# Reading an antibody interface on a Ycf48/Hcf136-like protein

The surface this antibody Fv covers is mostly strands and loops, rich in serine, threonine and asparagine and dotted with arginines. It belongs to a bacterial photosynthesis system II assembly factor Ycf48/Hcf136-like domain-containing protein, of which the sequence here may be one domain.

Target: MGQMINRGKEMIRISPKQPNKIEYSTNGGRSWNTRSSSSSYGDFSDLTENGKEILGTTSKGLYYSTNDGRSWNKRS

Starting design: VH: QITLKESGPTLVKPTQTLTLTCTFSGFSDSEDGVQDSWIRQPPGKALEWLALINDLGHSSNNPSLKSRLTVTKDTSKNQVVLTMTNMDPVDTATYYCARELFDDFSDYWGQGTLVTVSS VL: DIQMTQSPSSLSTSVGDRVTITCRASQGFEVFLAWYQQKPGKAPKLLIYENGKLASGVASRFSGSGSGTDFTFTISSLQPEDVATYFCQQNTDDVYTFGQGTKLEIK

Predicted structure:
Amino acid sequence: MGQMINRGKEMIRISPKQPNKIEYSTNGGRSWNTRSSSSSYGDFSDLTENGKEILGTTSKGLYYSTNDGRSWNKRS
Amino acid sequence: QITLKESGPTLVKPTQTLTLTCTFSGFSDSEDGVQDSWIRQPPGKALEWLALINDLGHSSNNPSLKSRLTVTKDTSKNQVVLTMTNMDPVDTATYYCARELFDDFSDYWGQGTLVTVSS
Amino acid sequence: DIQMTQSPSSLSTSVGDRVTITCRASQGFEVFLAWYQQKPGKAPKLLIYENGKLASGVASRFSGSGSGTDFTFTISSLQPEDVATYFCQQNTDDVYTFGQGTKLEIK
């Protein structure tokens, strides 16, 4: 179960405090900024890379992002 | 047509509490995935970020202003409210609200409102 | 607690000239940097985000570069409408800090 992934120069994670919030770091996890925040996706429990996209397992189902976690669409 | 409009008093006495409201128009009624900020600018001086609040109601304040700031959000009224306590003449500035959309990093600002703090 | 130092504080130059403005972060680790333009009497406008990505609708004569603590903003060929004050901005842990600004004028 992955709560964090590496993508190029960024680390991307599920916020430990707010599981519907995706955060990023450009300094190896020393600090984190908000990448996206929305109740529409549900609570994330897992992030997985899938080629060019990120898959997010949430309380509302499986979501994917094609823009490094800035927005998410439901797979089904 | 997207607009942000700051409203509130333009003259405040030292020690009083300032309350400013930002009203959003032209965004979706159910808009989420945004982050709203307050920024100020004393006449002829640099921009200073004050605070932000996200669409879940979680906020972050400028640490140099500590507990003087409170930001609240009422999505049913399309409003974000800044409260700043213990105003001082050095707080005289134009106050802006701004909205960032996470999806495409779109950035929208109000026109600003000048608040003068004097006795 | 990250401070941003801009240089120069003011600049007067001619239409068609190349303009360079720098920002330095007080801490020695990487940040994402944005650049804003503020014309007299107007709200700021985002030009560059994430160190060098051009915001939507922004002319290609504007560019940003740099990493770590040292960042550069460039106007390749100054136009009359570029008279403005320019600010850099960083964020860390969702706390934002602006530089002091650079006032750009035409001779």

All structures and substitution effects here are computational predictions, not measurements. Binder residues are marked HC (heavy chain) or LC (light chain), and unmarked numbered residues are the target's. Numbering runs sequentially along each chain, with no antibody scheme applied.

## 1. LC Asp93→Gln

For the binder in complex with the target, LC Asp93→Gln is predicted to be a strongly affinity-reducing change. This CDR-L3 aspartate rests against Ser31, hydrogen-bonds to the Trp32 backbone and uses its own backbone to bond with Asn33. The variant cannot be placed reliably, but glutamine's extra length or missing charge may upset that close fit. Aspartate stays.

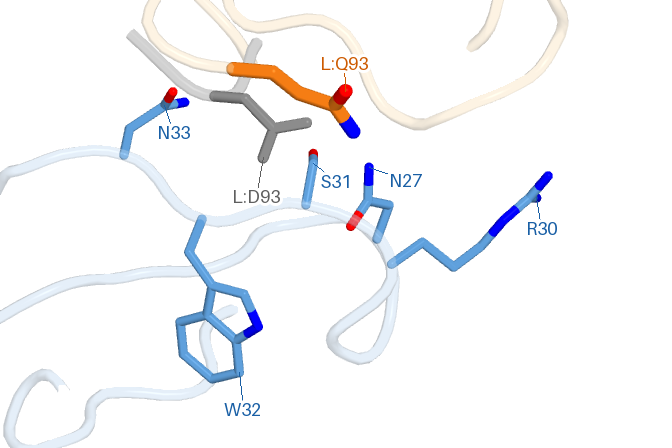
LC Asp93→Gln is overlaid on the earlier pose near Ser31, Trp32 and Asn33, with the old side chain gray, the new one orange and target residues blue. Dashes in these pictures mark polar contacts in a single prediction; the description keeps to bonds found in a majority of the models.

## 2. LC Glu50→Trp

Swapping in LC Glu50→Trp is expected to leave a much weaker binder. The CDR-L2 glutamate forms a salt bridge with Arg70, although it also sits near the like-charged Glu10. Tryptophan's contacts are uncertain, but losing the bridge and adding bulk probably outweigh any relief from repulsion. The substitution is dropped.

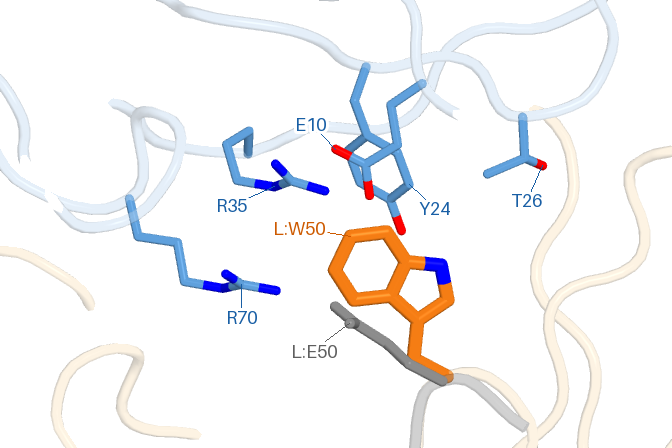
LC Glu50→Trp is overlaid on the earlier pose beside Glu10, Arg35 and Arg70.

## 3. HC Phe102→Tyr/Asp103→Ser

Benchmarked against the best design so far, HC Phe102→Tyr/Asp103→Ser ranks lower for predicted binding. In CDR-H3, the phenylalanine lies along Thr34, Arg35, Ser36 and Ser37, while the aspartate hydrogen-bonds to Asn67 and Ser71. With no dependable structure for the variant, either the added hydroxyl or the lost carboxylate could be responsible. Neither substitution is kept.

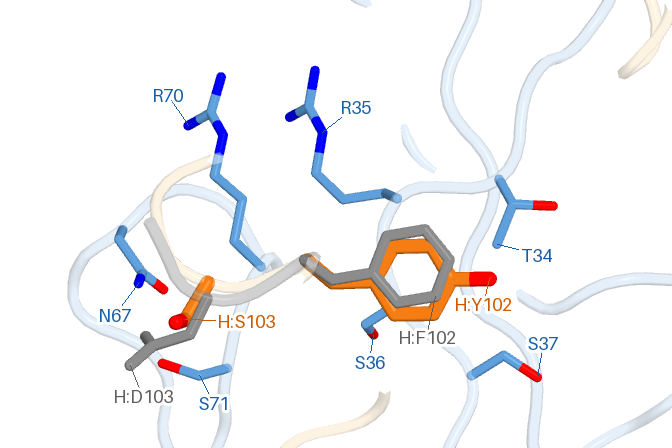
HC Phe102→Tyr/Asp103→Ser is shown with Thr34 through Ser37, Asn67 and Ser71.

## 4. HC Gln35→Asn

The model suggests that HC Gln35→Asn severely hinders recognition of the target. This CDR-H1 glutamine only grazes Thr34, and the variant's placement is unresolved, so the contacts do not explain the loss. Glutamine stays.

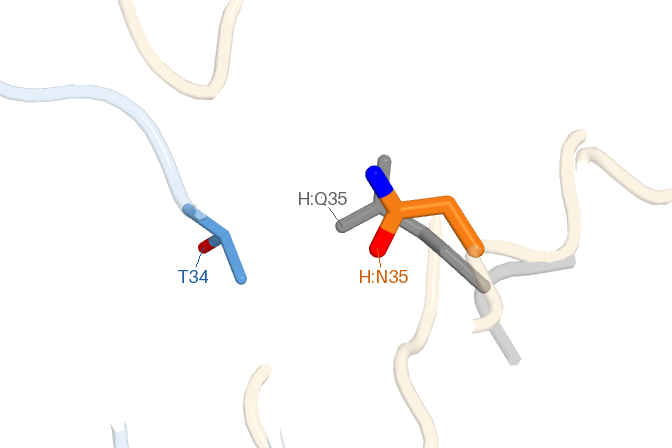
HC Gln35→Asn is overlaid on the earlier pose next to Thr34.

## 5. LC Asp93→Ser

LC Asp93→Ser is computed to reduce affinity sharply. No trustworthy arrangement emerges to show what becomes of the contacts with Ser31, Trp32 and Asn33. Since a smaller and a longer neutral side chain both fare badly, the carboxylate's bond to the Trp32 backbone plausibly matters. Aspartate is retained.

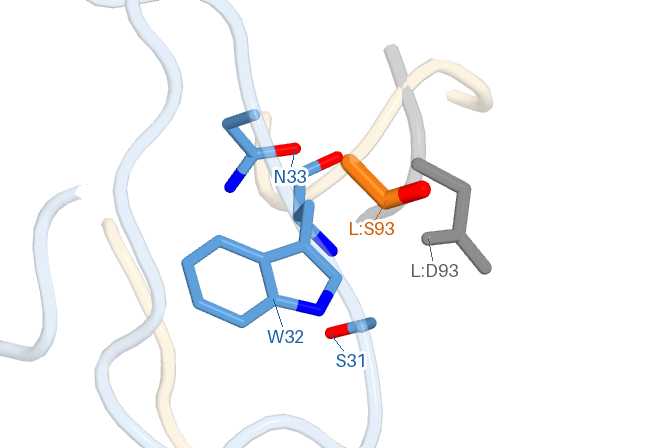
LC Asp93→Ser is overlaid on the earlier pose with Ser31, Trp32 and Asn33.

## 6. HC Asp103→Asn/LC Asn91→Gln

Introducing HC Asp103→Asn/LC Asn91→Gln is predicted to make the Fv a far weaker binder. The first substitution neutralizes the partner of Asn67 and Ser71. The second lengthens a CDR-L3 residue that bonds to Asn33 through both backbone and side chain. Either could disturb those hydrogen bonds, but the modelled complex is too uncertain to tell. The starting design remains the best so far.

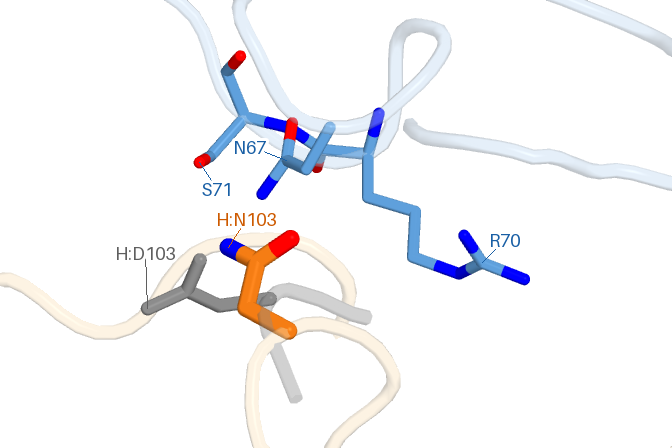
HC Asp103→Asn is overlaid on the earlier pose near Asn67, Arg70 and Ser71.

## 7. HC Asp32→Lys

Against the best design so far, HC Asp32→Lys ranks far higher for predicted binding. The CDR-H1 aspartate hydrogen-bonds to Ser38 and Ser40. Lysine instead lies against Ser71 and bonds to Asn73 and the Trp72 backbone. Meanwhile, HC Glu31 takes over both serines through its backbone and nestles against Ser40.

The long, amine-tipped side chain apparently reaches further along the target without costing the loop its old partners. Lysine is carried forward.

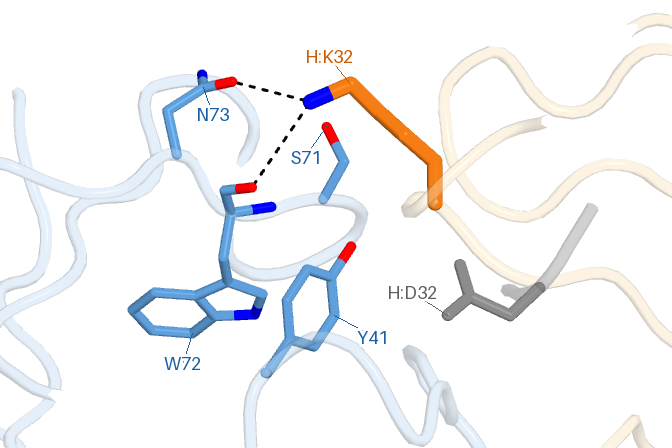
HC Asp32→Lys is shown near Ser71, Trp72 and Asn73, with the old binder overlaid on the new pose.

## 8. HC Phe102→Ser

Modelling indicates that HC Phe102→Ser greatly impairs recognition. The variant has no reliable binding geometry, but serine is presumably too small to replace a ring covering Thr34 through Ser37. Even polar residues offer backbone and carbon surfaces for a flat ring to lie on. Phenylalanine stays.

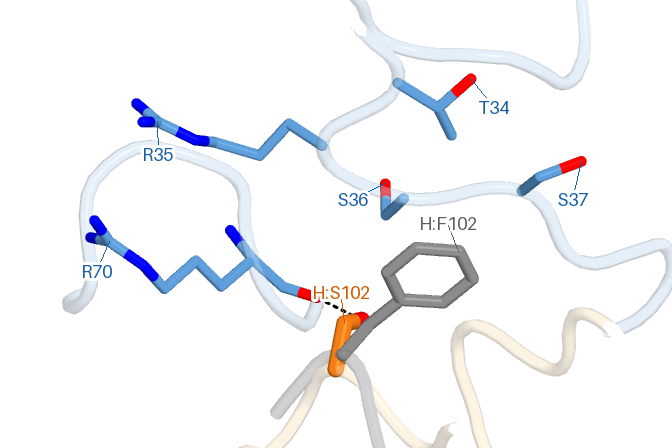
HC Phe102→Ser is shown against Thr34 through Ser37 and Arg70.

## 9. HC Asn54→Phe/His58→Asn

In the modelled complex, HC Asn54→Phe/His58→Asn is an affinity-enhancing change. In CDR-H2, HC Phe54 gives up asparagine's hydrogen bond to Ser37 and packs against both Thr34 and Ser37. HC Asn58 touches and hydrogen-bonds to Gln18, as histidine does.

Elsewhere, HC Phe105 meets Arg70, while packing is lost between HC Glu31 and Ser40, HC Leu56 and Asn20, and LC Phe32 and Glu10. More aromatic cover on the strand may help, but neither substitution is tested alone. Both are carried forward.

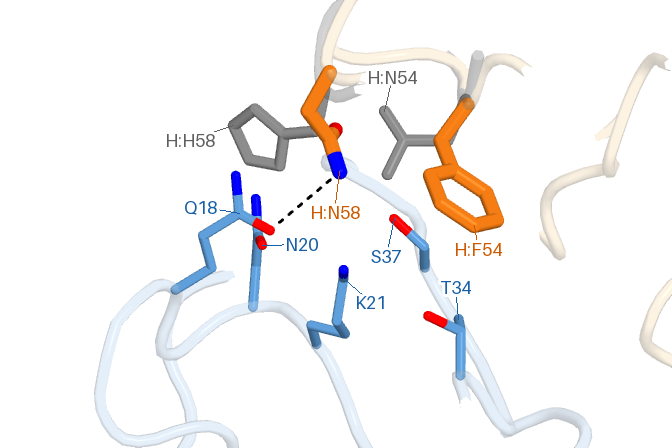
HC Asn54→Phe/His58→Asn is shown with Gln18, Thr34 and Ser37.

## 10. HC Phe54→His/Phe102→Tyr

Swapping in HC Phe54→His/Phe102→Tyr is expected to weaken binding greatly. Both phenylalanines contact Thr34 and Ser37, and their more polar replacements cannot be positioned with confidence. The strand may prefer nonpolar rings, which would also fit variant 3, although tyrosine never appears on its own. Both phenylalanines remain.

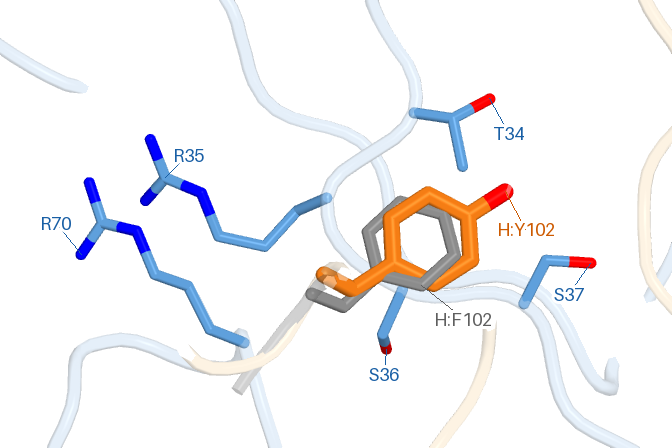
HC Phe102→Tyr is shown beside Thr34 through Ser37 and Arg70.

## 11. HC Glu31→Asp/LC Thr92→Arg

Compared with the best design so far, HC Glu31→Asp/LC Thr92→Arg ranks far lower for computed binding. HC Asp31 keeps the backbone bond to Ser38 but loses the one to Ser40. In CDR-L3, arginine settles against Ser31, where threonine only brushes Ser31 and Asn33.

LC Asp94 gains a salt bridge with Lys21, while LC Glu30 loses its backbone bond to Thr26. The lost bonds may outweigh the gains, though the blame cannot be divided between the substitutions. Both are dropped.

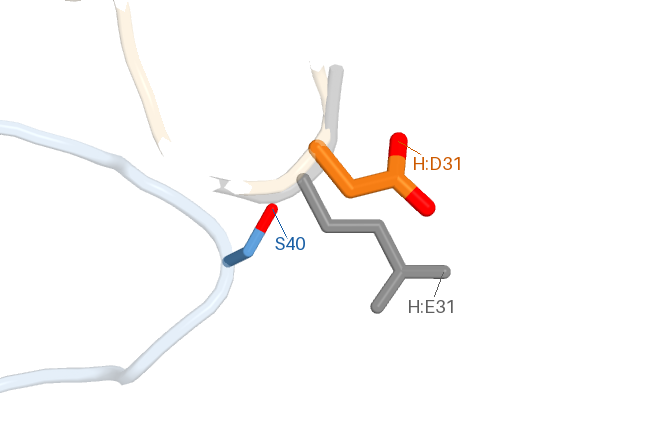
HC Glu31→Asp is shown next to Ser40.

## 12. HC Asp103→Glu

The model suggests that HC Asp103→Glu leaves recognition about the same. Glutamate keeps the backbone bond to Asn67 and the packing against Ser71, but loses the side-chain hydrogen bonds to both. Those bonds therefore seem dispensable, at least while the charge is preserved. With no clear gain, aspartate stays.

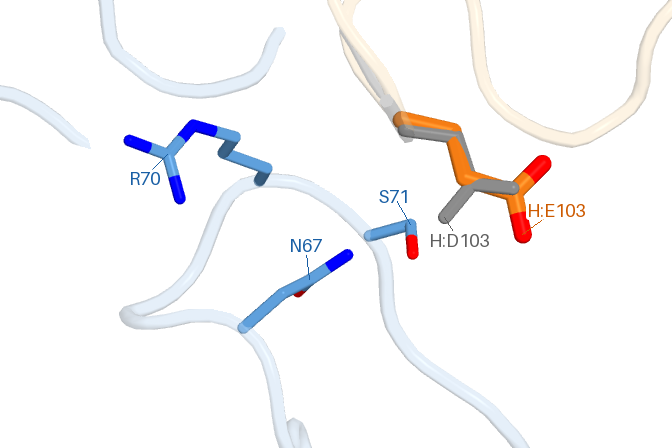
HC Asp103→Glu is shown with Asn67, Arg70 and Ser71.

## 13. LC Phe32→Thr

LC Phe32→Thr is predicted to enhance affinity. The CDR-L1 phenylalanine leans on Tyr24 and Thr26, whereas threonine hydrogen-bonds to Asn33. Around it, LC Asn91 gains packing against Asn33, and the LC Glu30 backbone switches from Thr26 to Asn27.

LC Asp94 loses its backbone bond to Asn33, and LC Glu50 comes close to Glu10. Despite these apparent costs, a small polar residue seems to seat the light chain better than the ring does. Threonine is carried forward.

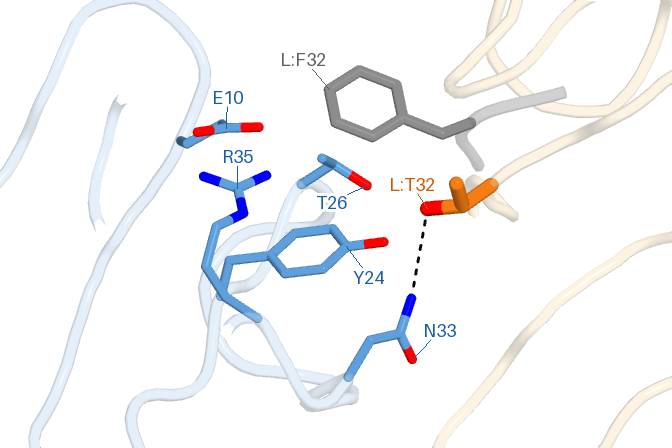
LC Phe32→Thr is shown among Tyr24, Thr26 and Asn33.

## 14. LC Phe29→Tyr

With LC Phe29→Tyr, the Fv is expected to be a weaker binder. The CDR-L1 ring still lies against Arg30 and now also touches Asn27, but HC Leu56 loses contact with Ser39. The hydroxyl may shift the Fv's seating, since the local contacts alone do not explain the decline. Phenylalanine stays.

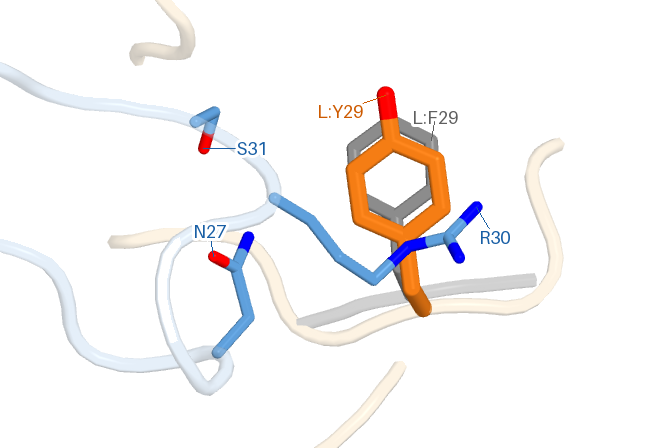
LC Phe29→Tyr is shown near Asn27, Arg30 and Ser31.

## 15. HC Leu56→Gln/LC Glu30→Phe

Set against the best design so far, HC Leu56→Gln/LC Glu30→Phe ranks much lower for predicted binding. In CDR-H2, glutamine trades leucine's contact with Ser39 for packing against Asn20 and a hydrogen bond to Ser37. In CDR-L1, phenylalanine merely skims Thr26 and Asn27, without glutamate's backbone bond to Asn27.

The LC Phe29 backbone picks up Asn27, and LC Val31 engages Tyr24 and Thr26, but LC Thr32 loses its bond to Asn33. The new contacts apparently fail to make up for the old ones. Either substitution could be responsible, and neither is kept.

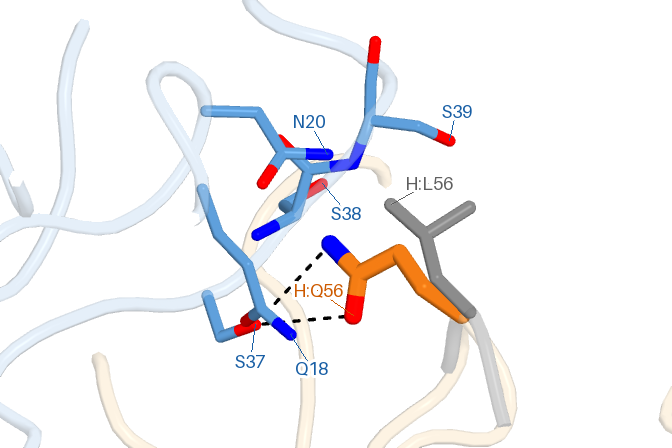
HC Leu56→Gln is shown with Asn20, Ser37 and Ser39.

## 16. LC Tyr49→Phe

Modelling suggests that LC Tyr49→Phe has little effect on recognition. Either ring at this framework position makes only glancing contact with Arg70, so the hydroxyl seems unimportant. A new backbone bond from HC Lys32 to Tyr41 brings no clear benefit, and tyrosine stays.

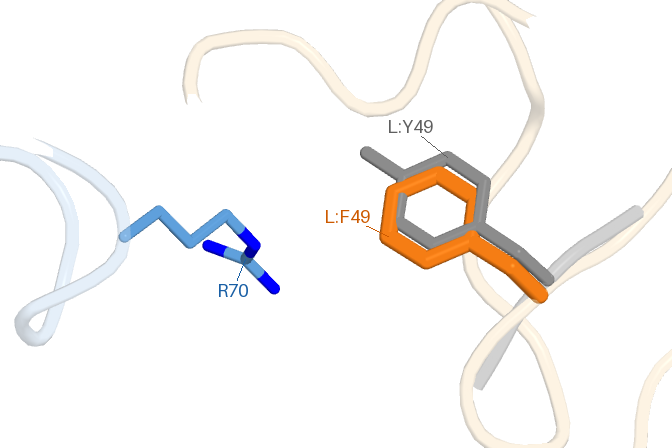
LC Tyr49→Phe is shown beside Arg70.

## What this target wants from a binder

The best design overall is variant 13, which carries HC Asp32→Lys/Asn54→Phe/His58→Asn and LC Phe32→Thr. It ranks far above the start for predicted binding, and its interface is modelled with confidence.

Final design: VH: QITLKESGPTLVKPTQTLTLTCTFSGFSDSEKGVQDSWIRQPPGKALEWLALIFDLGNSSNNPSLKSRLTVTKDTSKNQVVLTMTNMDPVDTATYYCARELFDDFSDYWGQGTLVTVSS VL: DIQMTQSPSSLSTSVGDRVTITCRASQGFEVTLAWYQQKPGKAPKLLIYENGKLASGVASRFSGSGSGTDFTFTISSLQPEDVATYFCQQNTDDVYTFGQGTKLEIK

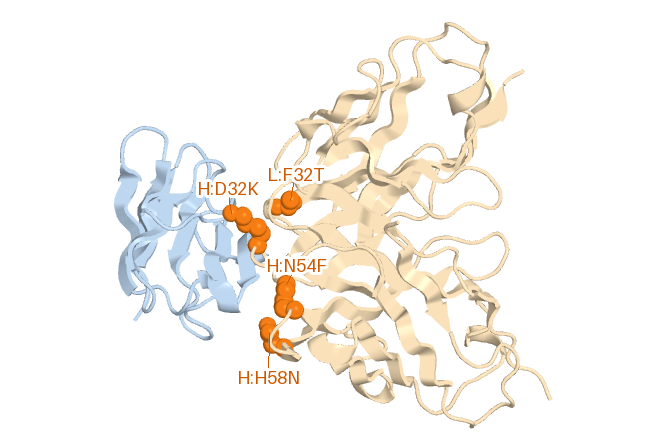
The final complex is shown with the target pale blue, the binder pale orange and the side chains that differ from the start as orange spheres.

On the heavy chain, the predictions most clearly favor HC Lys32 reaching Ser71 through Asn73, and HC Phe102 covering Thr34 through Ser37. HC Phe54 and HC Asn58 are favored as a pair, and HC position 103 accepts either acidic residue.

On the light chain, they favor LC Asp93 against the Trp32 backbone and LC Glu50, which bridges to Arg35 and Arg70 in the final model. They also prefer the small, polar LC Thr32 beside Asn33 and the plain ring of LC Phe29 against Arg30.

The predictions argue against neutral replacements for those light-chain acids, shrinking HC Phe102, adding a hydroxyl to LC Phe29 or shortening HC Gln35. More tentatively, they discourage polar rings over Thr34 through Ser37.